# Histidine-containing phosphotransfer protein: an antibody Fv, mutation by mutation

Target, the histidine-containing phosphotransfer protein from Rubroshorea leprosula: MANNREALNNRLIALISSMEQEGMVDHRLAEARDLKEIISPFFFAELIPTFSSDAFNTLRELTAALAKTDLDFHQLAELCIKIRGSTSCIGACRMADACVRLSQAIDARSKEECMSAFEILKNEYLALYEKLDKIVELERMILSHETDD

Starting antibody Fv, with heavy (H:) and light (L:) chains each numbered sequentially: VH: DVQLQESGPSLVKPSQTLSLTCSVTGDSVKYDSWSWIRKFPGNRLEYMGYVSYKDKTYYNPSLKSRISITRDTSKNQYYLDLNSVTTEDTATYYCANVLRNYWGQGTLVTVSA VL: DIVLTQSPATLSVTPGNSVSLSCRASQSVSVYLHWYQQKSHESPRLLIKFAALSVSGIPSRFSGSGSGTDFTLSINSVETEDFGMYFCQQLYNGIFTFGGGTKLEIK

Folding the sequences together gives this model.
């Protein structure tokens, strides 16, 4: 179908727009997609899974660190800085806000506050991941039409 | 198992054209951006440019009048032509896909009379 | 043209200690900055993508941070295999420039 690529692209743009309207991401997600025209047609399809995998692994490390009887707040701070920094590449501003709250709990050296803030962070990641997974699926479908010329 | 391999002359005379080939296996040159980068004596790196799908190119402005990057999708190769070389163009030349982190091993090209 | 300034030019460290390497851009590159390591006689090795994202096969002691004009590569507990040159590279607007590099050497 001559317009399958256009229809898929419109669906992807609408999904990104709805994520922005929800406040889940800011303008940097759409901006990042625009760079495929400058850098590589596969840029966006590479960026999104790279973020998702990096964030998932850091959350696993945070889970293990928070399961210890005596918390290593230096380790927790390093991991929190890492995951907060990773949100910038896609403009995951709501998840970034959850990282700030965890950082504050770490600074207060309160295990209860860290556990509470961490649950919020995990939930924000899961909500974001669900949308990003759909984005990657759509982007890969769009790319398959571009390569089938 | 993507591999990039540079080939071409190791010695070129001033004023000649330096021509290098990058042979790619394990991936197609048709659908991505494929770059040339060089390392000068003294360890400075310079990004020279790329060719992408639909033959879209970008060239470093410092090289724009002398450089051409092209591809042959049927051979799964892409090429560097650098015209009017001088001894300042002596460097190790790498072909690469920067985003996918694929790099050739590099080939030293010396420009000397 | 975007200029990337790396500091310090040389950084001496005892293995086991942690270090930070700086890269400053003359204008914003958002988060589109990569970090590379290059040891003698080797091709550049990508360490960090897009300011802060992990690269498969790279030890977790390497991490990146920053956005806009100021970027940092951190190496937690430097190992003897980490000595060599480190370069930042920006990818903003298709002008792919490298910094001048930082040499990490044993103290």
């Amino acid at each position: 179908m001559a317009n399958n690529r256009e229809a898929l692209n419109n669906r992807l743009i609408a999904l990104i727009s709805s994520m922005e309207q929800e406040g889940m991401v800011d303008h940097r997600l759409a901006e990042a997609r625009d760079l495929k025209e400058i850098i590589s047609p596969f840029f966006f399809a590479e960026l999104i899974p790279t973020f998702s995998s990096d964030a998932f692994n850091t959350l696993r490390e945070l889970t293990a660190a928070l399961a210890k009887t005596d918390l290593d707040f230096h380790q927790l701070a390093e991991l929190c800085i890492k995951i907060r920094g990773s949100t910038s590449c896609i403009g995951a501003c709501r998840m970034a806000d959850a990282c700030v709250r965890l950082s504050q709990a770490i600074d207060a050296r309160s295990k209860e506050e860290c556990m509470s803030a961490f649950e919020i962070l995990k939930n924000e990641y899961l909500a974001l991941y669900e949308k990003l997974d759909k984005i990657v699926e759509l982007e890969r479908m769009i790319l398959s039409h571009e390569t089938d010329d | 198992d993507v591999q990039l391999q540079e080939s071409g002359p190791s010695l070129v005379k001033p004023s000649q054209t330096l021509s290098l080939t990058c042979s790619v296996t394990g991936d197609s040159v048709k659908y991505d951006s494929w770059s040339w980068i060089r390392k000068f004596p003294g360890n400075r790196l310079e990004y020279m440019g790329y060719v992408s799908y639909k033959d879209k190119t970008y060239y470093n402005p410092s090289l724009k009048s002398r450089i051409s990057i092209t591809r042959d999708t049927s051979k799964n190769q892409y090429y560097l032509d650098l015209n009017s070389v001088t001894t300042e163009d002596t460097a190790t030349y790498y072909c690469a896909n920067v985003l996918r982190n694929y790099w050739g091993q590099g080939t030293l090209v010396t420009v000397s009379a | 043209d975007i200029v990337l300034t790396q500091s310090p030019a040389t950084l001496s460290v005892t293995p086991g200690n942690s270090v930070s390497l700086s890269c400053r851009a003359s204008q914003s590159v958002s988060v589109y900055l990569h970090w590379y390591q290059q040891k003698s006689h080797e091709s550049p090795r990508l360490l960090i993508k897009f300011a802060a994202l992990s690269v498969s096969g790279i030890p977790s002691r390497f991490s990146g941070s920053g956005s806009g004009t100021d970027f940092t590569l951190s190496i937690n507990s430097v190992e003897t295999e980490d000595f060599g040159m480190y370069f930042c590279q920006q990818l903003y607007n298709g002008i792919f420039t490298f910094g001048g590099g930082t040499k990490l050497e044993i103290k």

Every structure and every outcome below is computed by a structure prediction model, and none has been tested in the laboratory.

## H:Y31R with L:F96W

What happens when Y31 in CDR-H1 becomes arginine and, in the same round, F96 in CDR-L3 becomes tryptophan?

The pair is predicted to be beneficial, and it becomes the incumbent. H:Y31 rests against target F42 and T147, whereas H:R31 keeps only T147. L:F96 touches target I39, and L:W96 reaches both I38 and I39. A salt bridge also appears between H:K54 and target E37, while L:L53 loses F51. Tryptophan's larger aromatic surface may help against the isoleucines, but the two mutations arrive together, so neither can claim the gain.

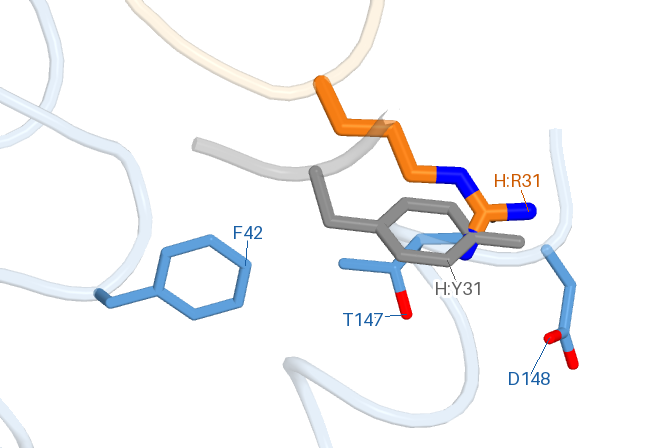
Close-up of H:Y31R near target F42, T147 and D148, with the old side chain in gray, the new one in orange and the target's residues in blue. Only one of the repeated predictions is pictured each time, with dashes for its possible hydrogen bonds; the text follows the consensus of the predictions, so the two can differ.

## L:S30D

How does the incumbent respond when S30 in CDR-L1 becomes aspartate?

This mutation is predicted to be strongly deleterious, so the incumbent stays. L:S30 makes only marginal contact with target R28, and L:D30 has no reliably placed contact at all. Charge alone would suggest an attraction between aspartate and arginine, yet the model shows no such pairing. The contacts don't explain why the drop is so large.

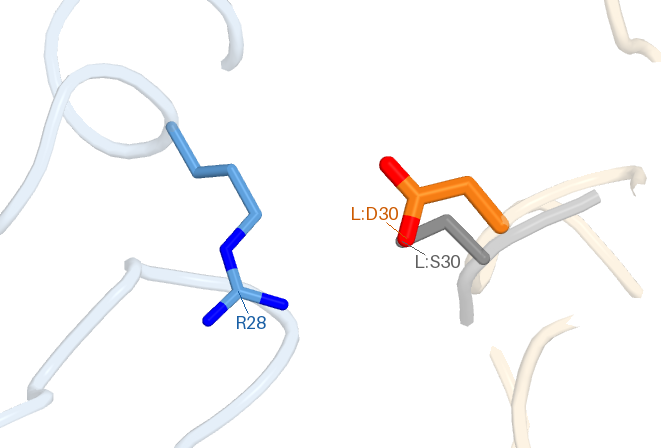
Close-up of L:S30D beside target R28.

## H:K54H

What if K54 in CDR-H2 is replaced by histidine?

A strongly deleterious effect is predicted, and the incumbent is retained. H:K54 lies against target E37 and forms a salt bridge with it; H:H54 is not placed with confidence. Histidine is shorter than lysine and mostly uncharged at neutral pH, so the likely cost is the loss of a positive partner for E37.

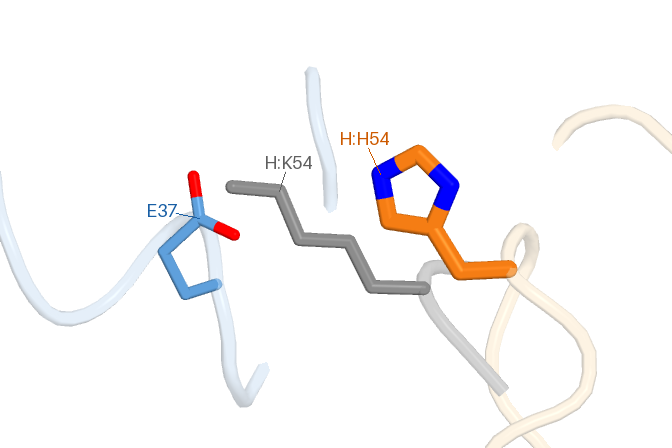
Close-up of H:K54H beside target E37.

## L:L91M

Is methionine a better or worse choice than leucine at position 91 in CDR-L3?

Methionine is predicted to be beneficial here, and the design carrying it is the new incumbent. Both side chains touch the same target residue, I39. Elsewhere, H:D32 loses its hydrogen bond to target S40, which makes the improvement harder to read. Methionine's flexible, hydrophobic chain may settle better against I39, but the contact list doesn't demonstrate it.

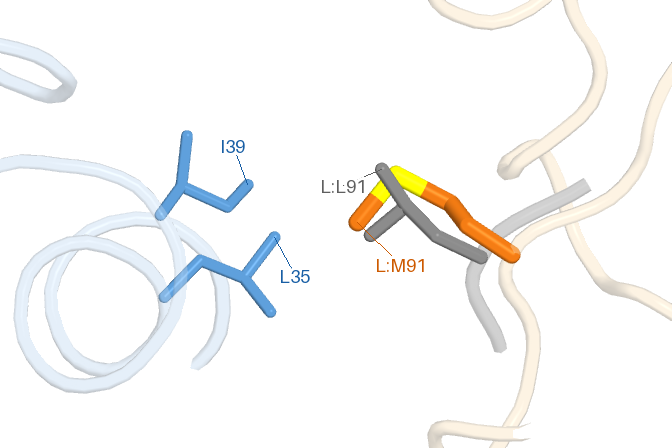
Close-up of L:L91M with target L35 and I39.

## H:D32S

Does it matter if D32 in CDR-H1 gives up its negative charge and becomes serine?

The mutation is predicted to be neutral, and it is not carried forward. In the incumbent, H:D32 only grazes target I39, S40, P41 and F42; H:S32 grazes I39 and S40. With such light contact on both sides of the comparison, the charge probably contributes little here.

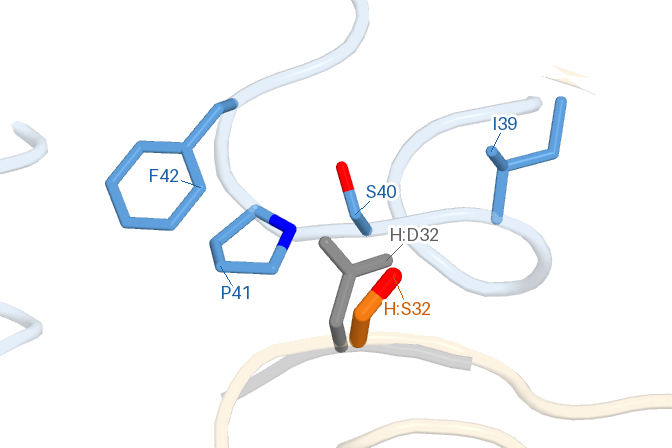
Close-up of H:D32S with target I39, S40, P41 and F42.

## H:Y53H

Can histidine stand in for tyrosine at position 53 in CDR-H2?

The prediction is neutral, so the incumbent remains as it is. H:Y53 hydrogen-bonds through its side chain to the backbone of target K36 and lies against K36, E37, S40 and P41. H:H53 loses the hydrogen bond but still covers E37 and P41. Histidine is also aromatic, and a flat ring over those two residues may be enough to hold the position.

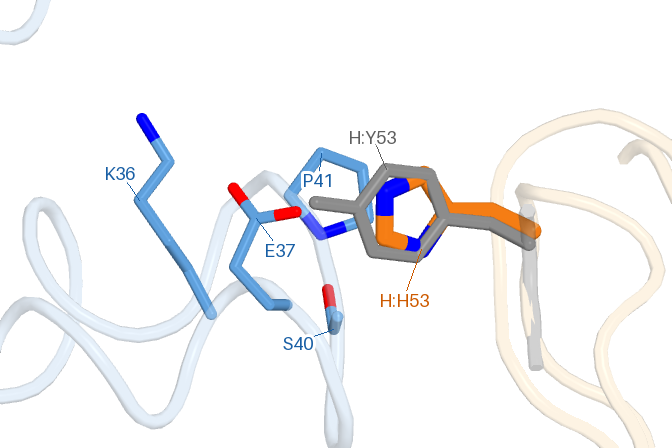
Close-up of H:Y53H with target K36, E37, S40 and P41.

## L:F50Y

What does adding a hydroxyl to the ring at position 50 in CDR-L2, phenylalanine to tyrosine, do?

Little changes: the mutation is predicted to be neutral and is left out of the incumbent. Both L:F50 and L:Y50 sit against target F43 and L47. The aromatic ring they share probably does most of the work, and the added hydroxyl finds no partner on the target. A hydrogen bond from H:D32 to target S40 returns, without a visible benefit.

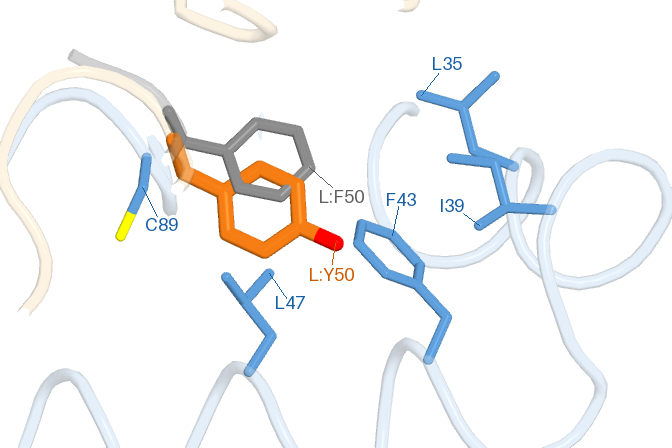
Close-up of L:F50Y with target L35, I39, F43, L47 and C89.

## L:S54K

What follows when the small S54 in CDR-L2 is exchanged for a long, positively charged lysine?

Lysine is predicted to be deleterious, and the incumbent keeps its serine. L:S54 hydrogen-bonds to target D54 through both its backbone and its side chain. L:K54 merely brushes D54, with no salt bridge despite the opposite charges. Several heavy-chain contacts shift too: H:R100 gains target E46, and H:L99 trades I39 for F43. The lost hydrogen bonds are a plausible cause, since nothing of equal strength replaces them.

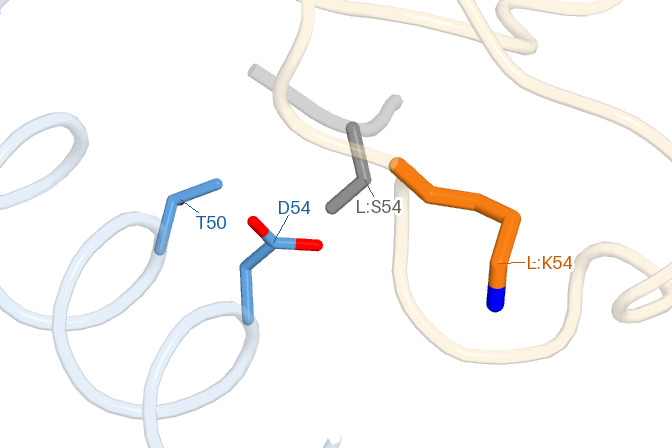
Close-up of L:S54K with target T50 and D54.

## L:A52S with L:L53I

In CDR-L2, how do two neighboring mutations fare together, A52 to serine and L53 to isoleucine?

Together they are predicted to be strongly deleterious, so the incumbent is unchanged. L:A52 touches target G85, while L:S52 hydrogen-bonds to the backbone of S86. L:L53 covers L47, S86 and C89; L:I53 moves to T50, F51, D54 and S86. Meanwhile, L:S54 loses both of its hydrogen bonds to target D54. That loss may matter, but this round cannot say which mutation is at fault.

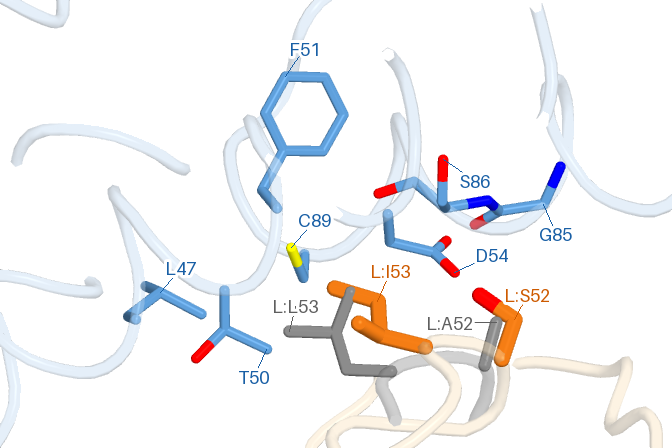
Close-up of L:A52S and L:L53I with target L47, T50, F51, D54, G85, S86 and C89.

## L:G94K

What does lysine do at position 94 in CDR-L3, where glycine offers no side chain?

It is predicted to be beneficial, and the incumbent now carries it. L:G94 has no steady contact with the target, while L:K94 lies against I38. The hydrocarbon part of lysine's long chain can plausibly cover an isoleucine, which glycine cannot do.

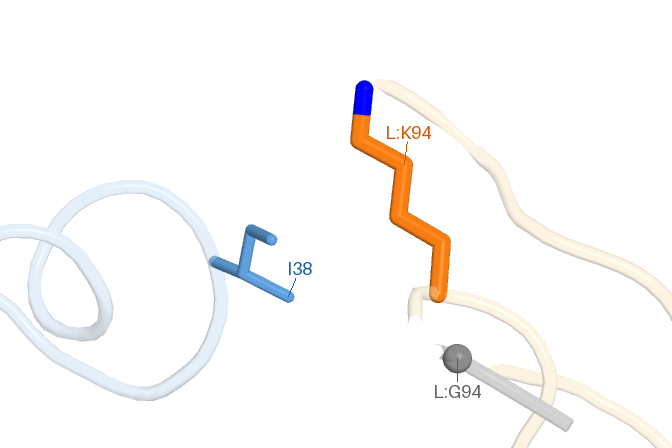
Close-up of L:G94K beside target I38.

## H:Y53Q

Back at position 53 in CDR-H2, what if tyrosine becomes glutamine?

The model predicts a strongly deleterious effect, and tyrosine stays in the incumbent. H:Y53 has its side-chain hydrogen bond to the backbone of K36 and touches K36, E37, S40 and P41; H:Q53 keeps only P41. L:A52 also loses its contact with target G85. Glutamine is polar but has no ring, so it probably cannot cover this patch as an aromatic residue does.

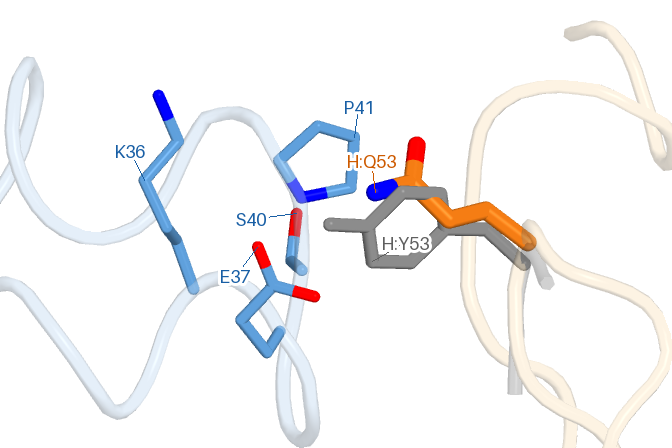
Close-up of H:Y53Q with target K36, E37, S40 and P41.

## H:Y53D with L:S54P

What if H:Y53 becomes aspartate while L:S54, in CDR-L2, becomes proline?

This combination is predicted to be strongly deleterious, and the incumbent holds. Neither new residue is placed reliably, so the contacts of H:Y53 around K36 to P41 and the hydrogen bonds of L:S54 to target D54 all go unreplaced. Aspartate has no ring and would bring negative charge near target E37, a likely handicap, but the shared round leaves the blame undivided.

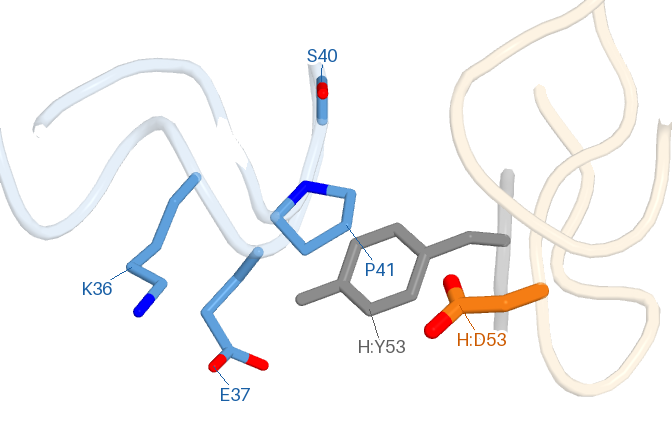
Close-up of H:Y53D, laid onto the earlier design's pose, with target K36, E37, S40 and P41.

## H:R31Y with H:S52T

What is the effect of returning R31 in CDR-H1 to tyrosine while S52 in CDR-H2 becomes threonine?

The two are predicted to be beneficial together, and both enter the incumbent. H:R31 touches only target F42. H:Y31 meets P41, F42 and T147, and its backbone hydrogen-bonds to S40. H:S52 has a faint contact with I38, which H:T52 makes firmer. Tyrosine's ring suits the hydrophobic P41 and F42, and threonine's extra methyl may suit I38; their shares of the gain remain unknown.

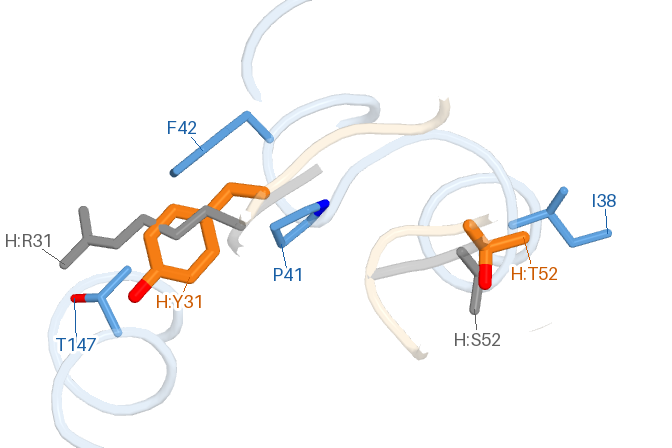
Close-up of H:R31Y and H:S52T with target I38, P41, F42 and T147.

## L:L53Y

How does tyrosine compare with leucine at position 53 in CDR-L2?

Tyrosine is predicted to be beneficial, and it replaces leucine in the incumbent. L:L53 touches target S86 and C89. L:Y53 keeps both, adds D54 and hydrogen-bonds to it. L:S54 loses its own hydrogen bonds to D54, while the backbone of L:F50 gains one to S88. Tyrosine combines a ring with a polar hydroxyl, which may let it take over the partnership with D54.

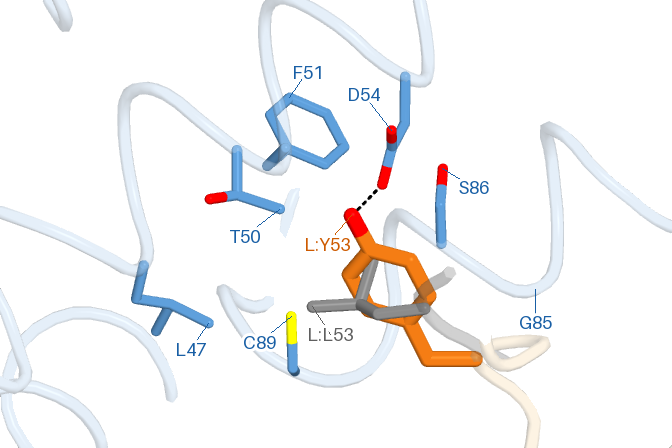
Close-up of L:L53Y with target L47, T50, F51, D54, G85, S86 and C89.

## The final design

The last incumbent is the overall best, and its predicted gain over the start is large. It differs by H:S52T, L:L53Y, L:L91M, L:G94K and L:F96W, with H:Y31 restored.

Final antibody Fv: VH: DVQLQESGPSLVKPSQTLSLTCSVTGDSVKYDSWSWIRKFPGNRLEYMGYVTYKDKTYYNPSLKSRISITRDTSKNQYYLDLNSVTTEDTATYYCANVLRNYWGQGTLVTVSA VL: DIVLTQSPATLSVTPGNSVSLSCRASQSVSVYLHWYQQKSHESPRLLIKFAAYSVSGIPSRFSGSGSGTDFTLSINSVETEDFGMYFCQQMYNKIWTFGGGTKLEIK

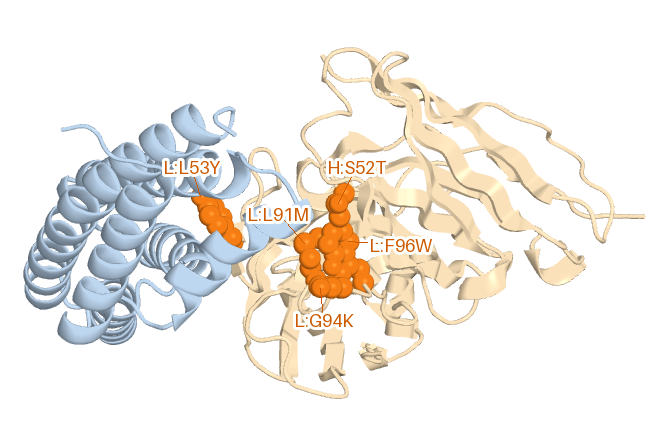
The whole final complex, with the target in pale blue, the binder in pale orange and the side chains that differ from the start as orange spheres.

## What this target wants from a binder

The predictions favor an aromatic residue at H:53, over target E37 and P41. Tyrosine and histidine rank alike, glutamine falls far behind, and aspartate fails in a shared round. Next to it, H:54 needs lysine's positive charge for E37.

The target's I38 and I39 call for hydrophobic cover. L:W96 and H:T52 both touch I38 in the final model, though each was tried alongside another mutation. L:M91 and L:K94 help on their own, but neither has a listed contact in the final model, so their reasons are less certain. H:S33 is never varied; its side chain hydrogen-bonds to the backbone of both isoleucines.

Around target D54, the light chain needs a hydrogen-bonding partner. L:S54 fills that role early and L:Y53 later, while lysine at L:54 does not. An aromatic residue suits L:50, with or without a hydroxyl. Tyrosine at H:31 fits P41 and F42 well, though its separate value is untested.

The predictions advise against aspartate at L:30, even with R28 nearby, and against trusting opposite charges alone: a salt bridge counts only if the model actually forms it. H:32 tolerates serine or aspartate, so it offers little to gain between those two.